Designing a minibinder against an anti-sigma factor antagonist

The target is an anti-sigma factor antagonist from Verrucomicrobiota.

Target sequence: MTLTPTAHLTAPAELCAATARQWRDRLDHEIKAEHEEVCIDLSKTRFIDSSGLGVLLTLNKNLRSRGVSLKLLNPSTAVCQLIELTRLHRVFEIIHD

Starting binder sequence: SNFPYYRSREESRRILERILRREGIDPERRREAVEKFLDIIDALDRGKPSDAGRRAFVDALAELFGEEIREHLAEYFAQ

Computed backbone of the complex, before any changes:
């Protein structure tokens, strides 16, 4: 079995305007050209606003243009409700385990 | 799981208002935007999406969540 290079990042407790720049910087530094898959662990994220959602959407677009998959892991009930209300569950690949 | 999620209009309002209150949006504009979005969601859920309906949904999301969302959703819903 060939090992697939995967980047794993744990998202902050709040993905919002106040944290968006730091989160973008972490994403830029930790996701490398050789990664073929990116997993964002949302299990600790209690709140997301339009800025945080925008960062995830931009990341998804950029990764898709490179043929890199993005998976959102274990979003909380609140985050899931927002994603479903906005119909973004059809845009994001969401994994619960 | 896939579409086990359904909710009343009141529940959806509560979710949106919580998010938008923390973004500091003027309360009057917040109420208007939320109700407009919920009207569009109700229409979309009746299972009759037209190009105009999809555009209205994308416009409402962009109003609530910023213009950058428009690009992502327009491509997705163009299918």
């Amino acid at each position: 079995m060939t090992l697939t290079p995967t980047a794993h990042l744990t998202a902050p407790a709040e993905l919002c305007a106040a944290t968006a720049r730091q989160w973008r910087d972490r994403l830029d530094h930790e996701i490398k050209a050789e990664h073929e898959e990116v997993c964002i662990d949302l299990s600790k994220t209690r709140f997301i606003d339009s800025s945080g959602l925008g960062v995830l959407l931009t990341l998804n677009k950029n990764l898709r243009s490179r043929g890199v998959s993005l998976k959102l892991l274990n979003p909380s009930t609140a985050v899931c409700q927002l994603i479903e209300l906005t119909r973004l569950h059809r845009v994001f690949e969401i994994i619960h385990d | 799981s896939n579409f086990p999620y359904y909710r009343s209009r009141e529940e959806s309002r509560r979710i949106l208002e919580r998010i938008l209150r923390r973004e500091g949006i003027d309360p009057e504009r917040r109420r208007e935007a939320v109700e407009k979005f919920l009207d569009i969601i109700d229409a979309l859920d009746r299972g009759k999406p037209s190009d105009a309906g999809r555009r209205a949904f994308v416009d409402a999301l962009a109003e609530l969540f910023g213009e950058e969302i428009r690009e992502h959703l327009a491509e997705y819903f163009a299918q």

All structures and binding changes here are computed predictions, not experimental observations.

What does Y5F do to the starting binder, whose loop residue Y5 only grazes target Q81 and E84?

Prediction: The candidate ranks worse, and the starting design remains the current lead. No reliable binding pose emerges, and such faint contacts do not explain why losing a hydroxyl matters.

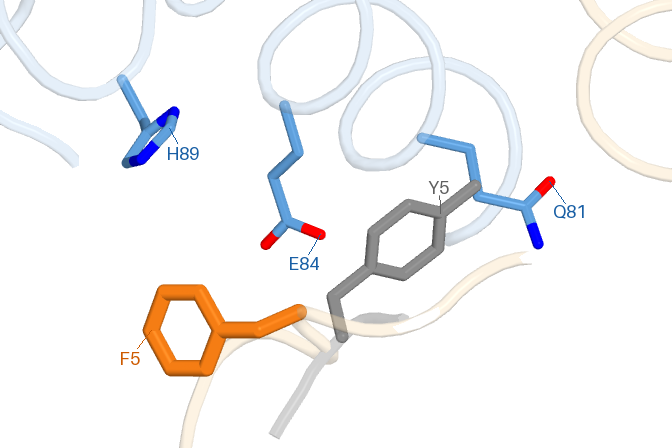
Y5F near target Q81 and E84, with the old side chain gray, the new one orange and target residues blue. In every panel, a dashed line is a polar contact in that particular model; a bond that most other predictions lack is treated as absent in the text.

In the binder's helix 3, F57 rests against target T86 and R87. How does F57H fare?

Prediction: It scores above the start and becomes the current lead. H57 keeps the R87 contact and adds a hydrogen bond to the target's T86 backbone. Histidine probably suits this spot because it combines a flat ring with polar nitrogens.

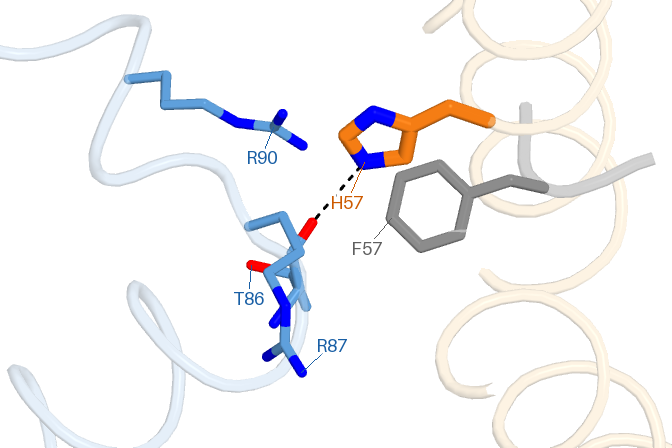
F57H with target T86, R87 and R90.

Binder loop residue E75 brushes target K61, while its neighbor Y76 lies against target V91. What follows from E75D + Y76Q?

Prediction: Predicted affinity rises, and both replacements join the current lead. D75 has no lasting contact, but Q76 touches target L57, K61 and V91 and hydrogen-bonds to N60 and the L57 backbone. These bonds may explain the gain, though neither replacement is tested alone.

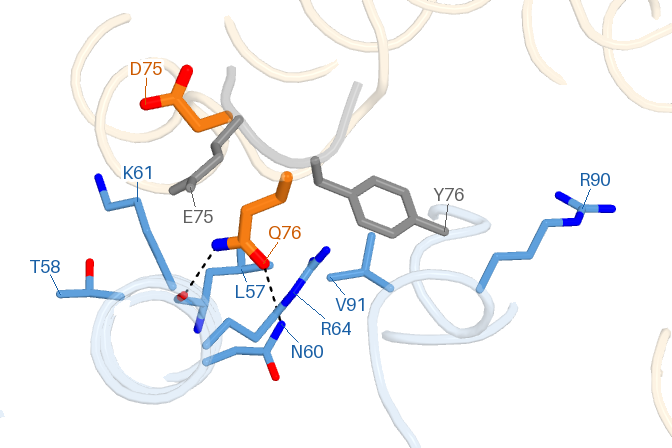
E75D + Y76Q with target L57, N60, K61 and V91.

What about F3H + F65V, given that binder F3 now has no stable contact and F65, in helix 3, sits against target S50?

Prediction: The candidate ranks far worse. H3 stays unengaged and V65 still reaches target S50, but the binder shifts and its R7 loses a salt bridge to target E84. Valine may fill the ring's space poorly, although F3H could contribute.

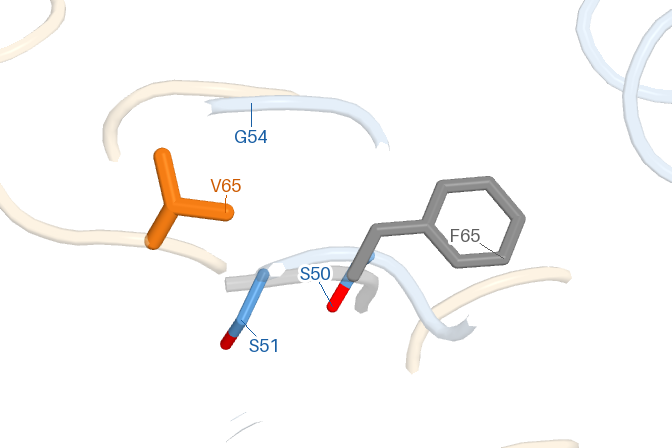
F65V with target S50, S51 and G54.

Binder R7 touches target Q81 and pairs with E84, and binder F37, in helix 2, meets target T86. Where does R7Y + F37M rank?

Prediction: Far below the current lead. Y7 contacts target Q81 and L85 and hydrogen-bonds to E84, while M37 makes no consistent contact. Losing the charge pair, the aromatic packing or both could be responsible.

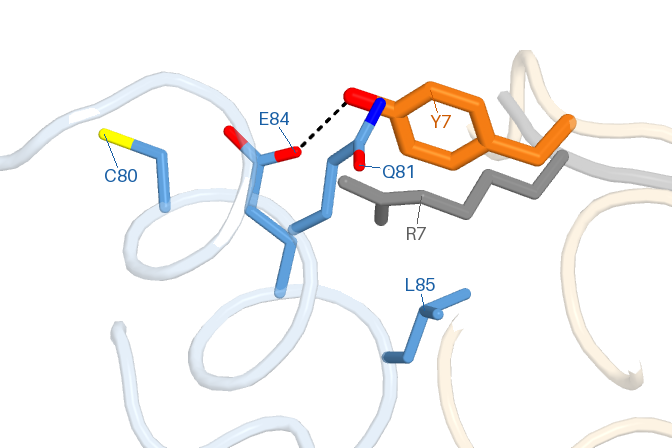
R7Y with target Q81, E84 and L85.

E23, in binder helix 1, hydrogen-bonds to target S50 but lies against the similarly charged D49. In helix 4, I69 skims target L53 and L57, and L73 touches target L57 and L88. What does E23M + I69L + L73F do?

Prediction: Predicted affinity is about unchanged, so the current lead stays. M23 settles against target F47, D49 and L82, L69 reaches S50, and F73 meets L53 and L57. Relief of charge repulsion may be offset by the lost hydrogen bonds.

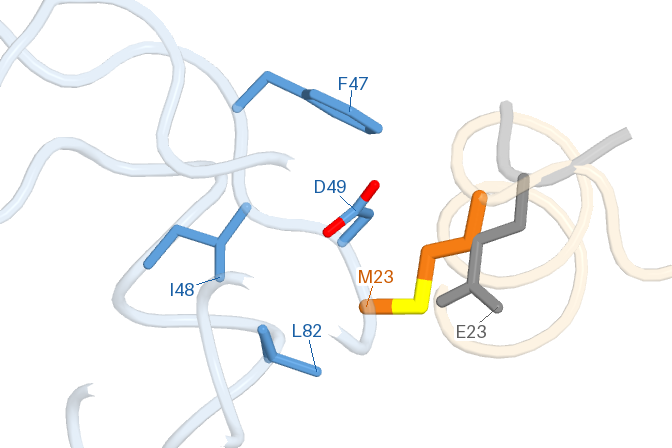
E23M with target F47, D49 and L82.

Does E32G matter, when E32 in binder helix 2 has no lasting contact with the target?

Prediction: Predicted affinity falls. G32 makes no contact either, so the interface offers little explanation. Glycine's flexibility may destabilize the helix.

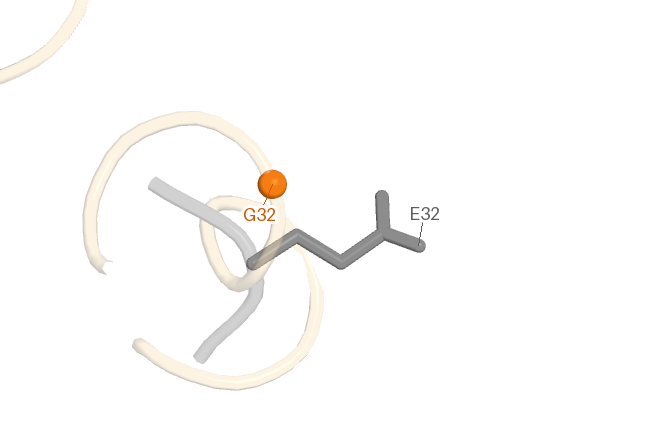
E32G, with no target residue close enough to draw.

Binder D45, in helix 2, forms a salt bridge with target R87, and binder F65 leans on target S50. How does D45M + F65L compare?

Prediction: It scores far below the current lead, with no dependable pose. Methionine cannot form the salt bridge and leucine lacks the broad ring, and either loss might be the cause.

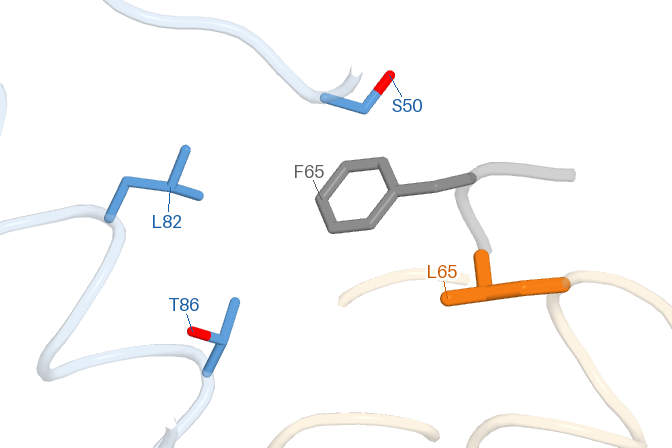
F65L with target S50, L82 and T86.

The binder's S1 is free of steady contacts, whereas I19, in helix 1, touches target D49 and L82. What comes of S1N + I19W?

Prediction: This candidate ranks worse. N1 grazes the target's C-terminal end, and W19 contacts target L82 and T86 and hydrogen-bonds to the I48 backbone. Binder F37 loses target T86, suggesting that the bulky tryptophan displaces useful packing.

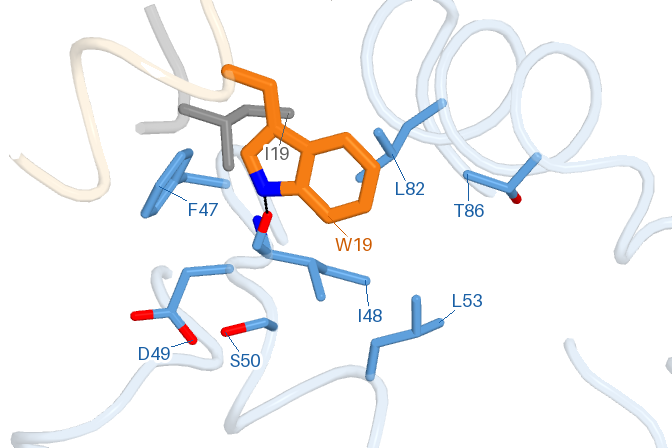
I19W with target I48, D49, L82 and T86.

Binder I19 lies against target D49 and L82, and the backbone of binder E71 hydrogen-bonds to target K61. What is the effect of I19E + E71Q?

Prediction: Predicted affinity is much lower. The pose shifts, E19 moves to target T77 and A78, and Q71 has no stable contact. A carboxylate probably fits badly between an acid and a leucine, though its effect is not isolated.

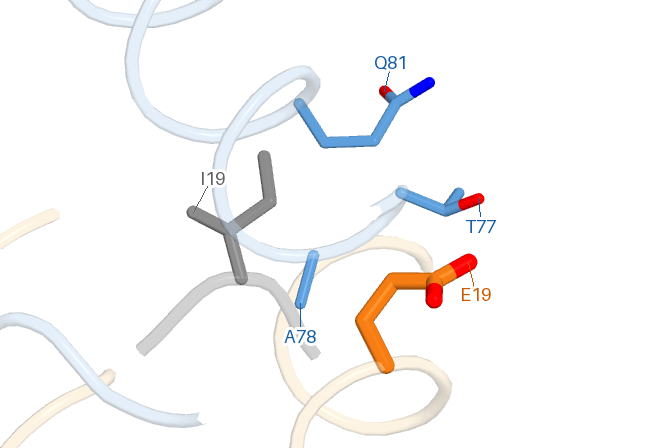
I19E with target T77, A78 and Q81.

How does E23M do alone, replacing the binder glutamate that bonds to target S50 beside the acidic D49?

Prediction: It scores below the current lead. M23 touches only target D49, without reaching F47 or L82. Removing the repulsion apparently does not repay the lost hydrogen bonds when so little packing is gained.

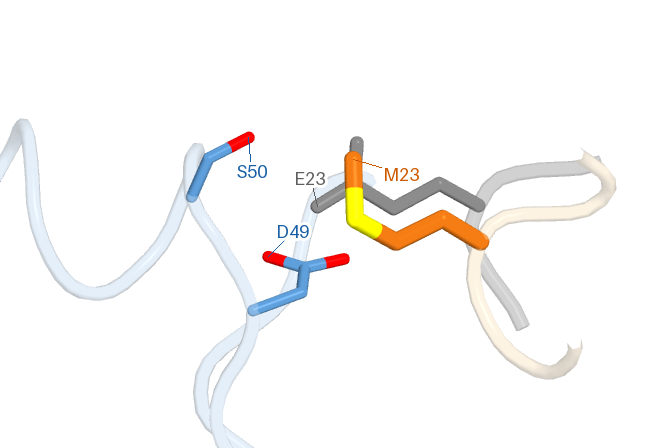
E23M with target D49 and S50.

Binder H57 bonds to the target's T86 backbone and touches R87, while binder Q76 bonds to target N60 and the L57 backbone. What happens with H57D + Q76Y?

Prediction: The candidate ranks about level with the current lead, which is kept. In a different pose, D57 has no steady contact, while Y76 keeps both bonds and adds one to the target's K61 backbone. The effects may cancel, and those bonds evidently do not require glutamine.

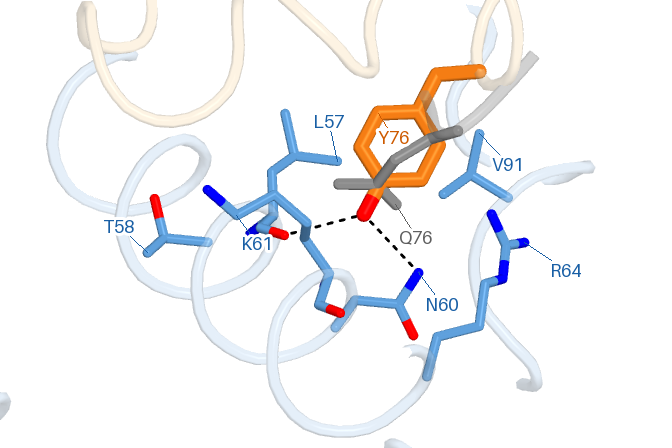
Q76Y with target L57, N60, K61 and V91.

What does L73F do by itself, where the binder's leucine nestles against target L57 and L88?

Prediction: Predicted affinity falls. F73 keeps both partners, but binder L61 loses target L88 and binder R18 loses its bond to target Q81. The larger ring may disturb the surrounding fit without adding a partner.

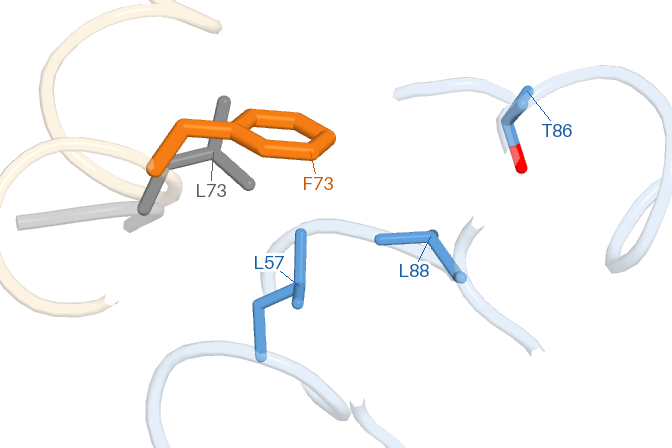
L73F with target L57, T86 and L88.

In the binder, R7 pairs with target E84, F65 touches target S50, and Q76 bonds to target L57 and N60. Where does R7E + F65H + Q76Y land?

Prediction: It ranks far worse and has no trustworthy pose. E7 would face a like charge, and H65 is more polar than the ring it replaces. These seem likelier causes than Y76, which was tolerated alongside H57D.

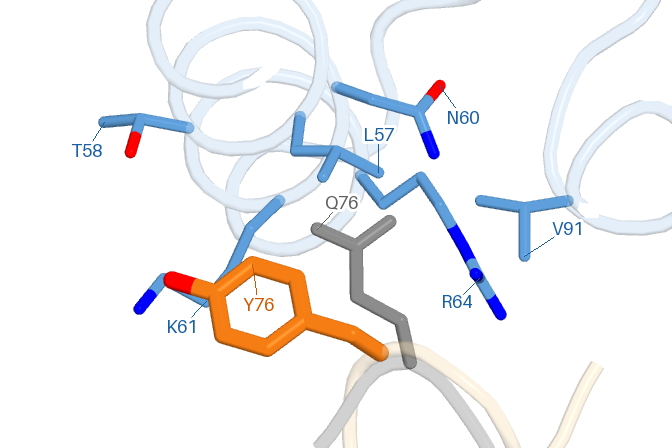
Q76Y with target L57, N60, K61 and V91.

Binder F37 contacts target T86, and H72, in helix 4, covers target G54 and L57 and hydrogen-bonds to T58. What is expected of F37A + H72A?

Prediction: Predicted affinity falls steeply, and no convincing pose is found. Alanine is probably too short to preserve these contacts, but the two losses cannot be separated.

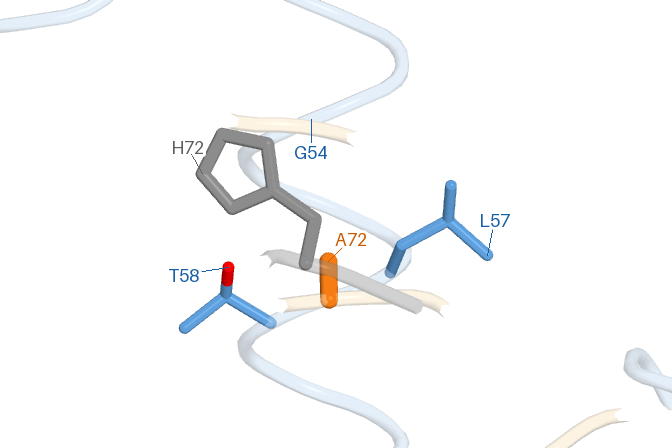
H72A with target G54, L57 and T58.

What about Q76R, at the binder residue that touches target K61 and V91 and bonds to L57 and N60?

Prediction: It scores far below the current lead. The pose shifts, and R76 exchanges those bonds for one to the target's V91 backbone while lying against target R64. Repulsion in this positively charged region is a likely reason.

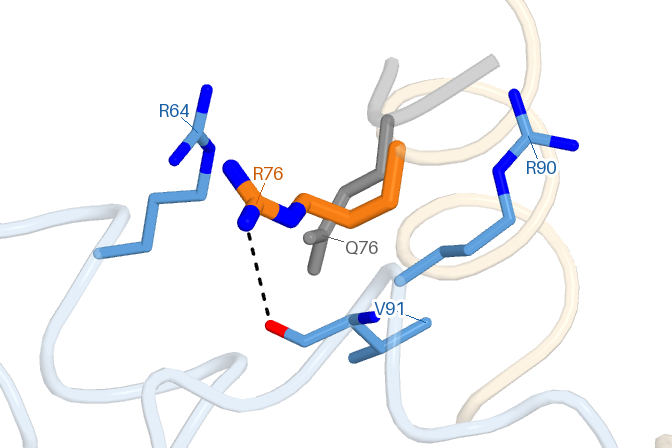
Q76R with target R64, R90 and V91.

Binder F3 has no lasting partner, and I41, in helix 2, lies along target R87. How does F3Q + I41E fare?

Prediction: Predicted affinity is lower. Q3 remains unengaged, and in a shifted pose E41 only brushes target L85 and R87, forming no salt bridge. Nonpolar packing along the arginine may be worth more here than an opposite charge.

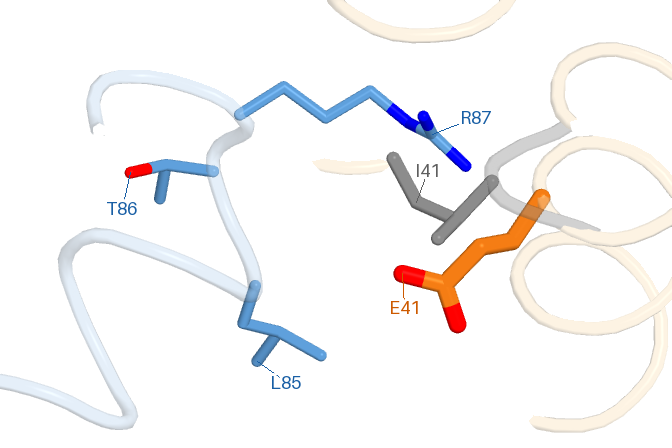
I41E with target L85, T86 and R87.

Binder E23 bonds to target S50 beside D49, I69 skims target L53 and L57, and H72 covers target G54 and L57 while bonding to T58. What does E23M + I69L + H72L give?

Prediction: The candidate ranks better and becomes the current lead. M23 contacts target F47, D49 and L82, L69 touches the target only lightly, and L72 lies across G54, L57 and T58. Binder F65 also gains a backbone hydrogen bond to target S50. Since E23M alone scored lower, the benefit probably depends on the accompanying leucines, with L72 suiting the exposed surface around the target's glycine.

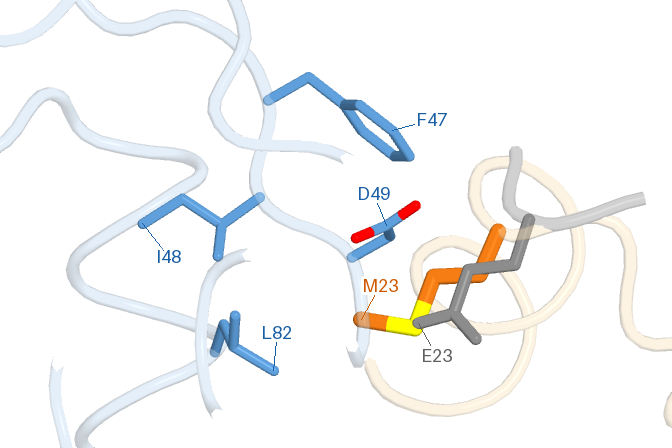
E23M with target F47, D49 and L82.

In the binder's loops, P49 has no stable contact and A78 just reaches target R90. What does P49A + A78L change?

Prediction: It scores about the same, and the current lead stays. Neither new residue holds a contact, which fits positions outside the main interface.

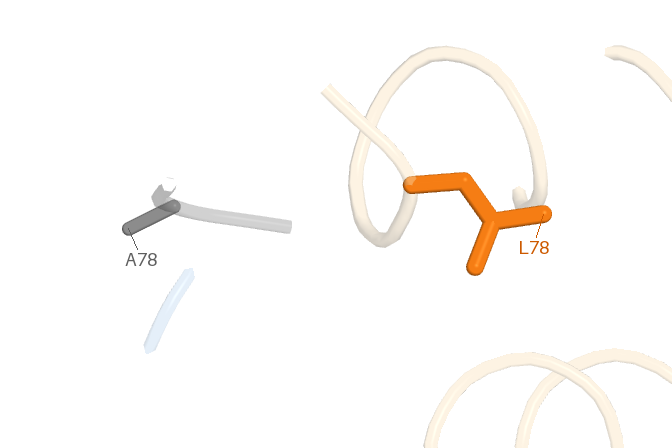
A78L, with no target residue close enough to draw.

The best design overall carries E23M + F57H + I69L + H72L + E75D + Y76Q. It ranks far better than the start and has a confidently predicted interface.

Final binder sequence: SNFPYYRSREESRRILERILRRMGIDPERRREAVEKFLDIIDALDRGKPSDAGRRAHVDALAELFGEELRELLADQFAQ

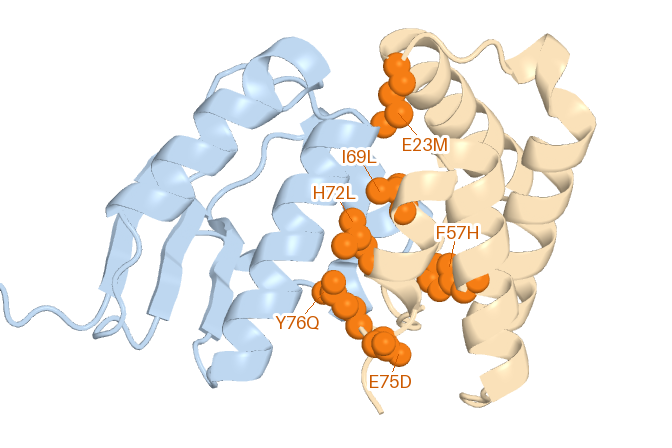
The final complex, with the target pale blue, the binder pale orange and the changed side chains as orange spheres.

What does this target want from a binder? The predictions favor nonpolar packing, with binder I15, L16 and I19 against target L82 and L85, binder F37, L61 and F65 around target T86, and binder I41 along target R87. They favor binder leucines at 72 and 73 over target L57, and M23 against target F47 only in combination with L69 and L72.

The favored polar residues are binder H57, bonding to the target's T86 backbone, and a neutral hydrogen-bonding side chain at binder 76, facing target N60. Binder R7 pairs with target E84, and binder D45 with target R87 and R90.

The predictions disfavor arginine at binder 76, glycine at 32 and phenylalanine at 5 or 73. On the less direct evidence of combined replacements, they also argue against replacing binder R7, F37 or F65, enlarging I19, or putting an acid at 19 or 41.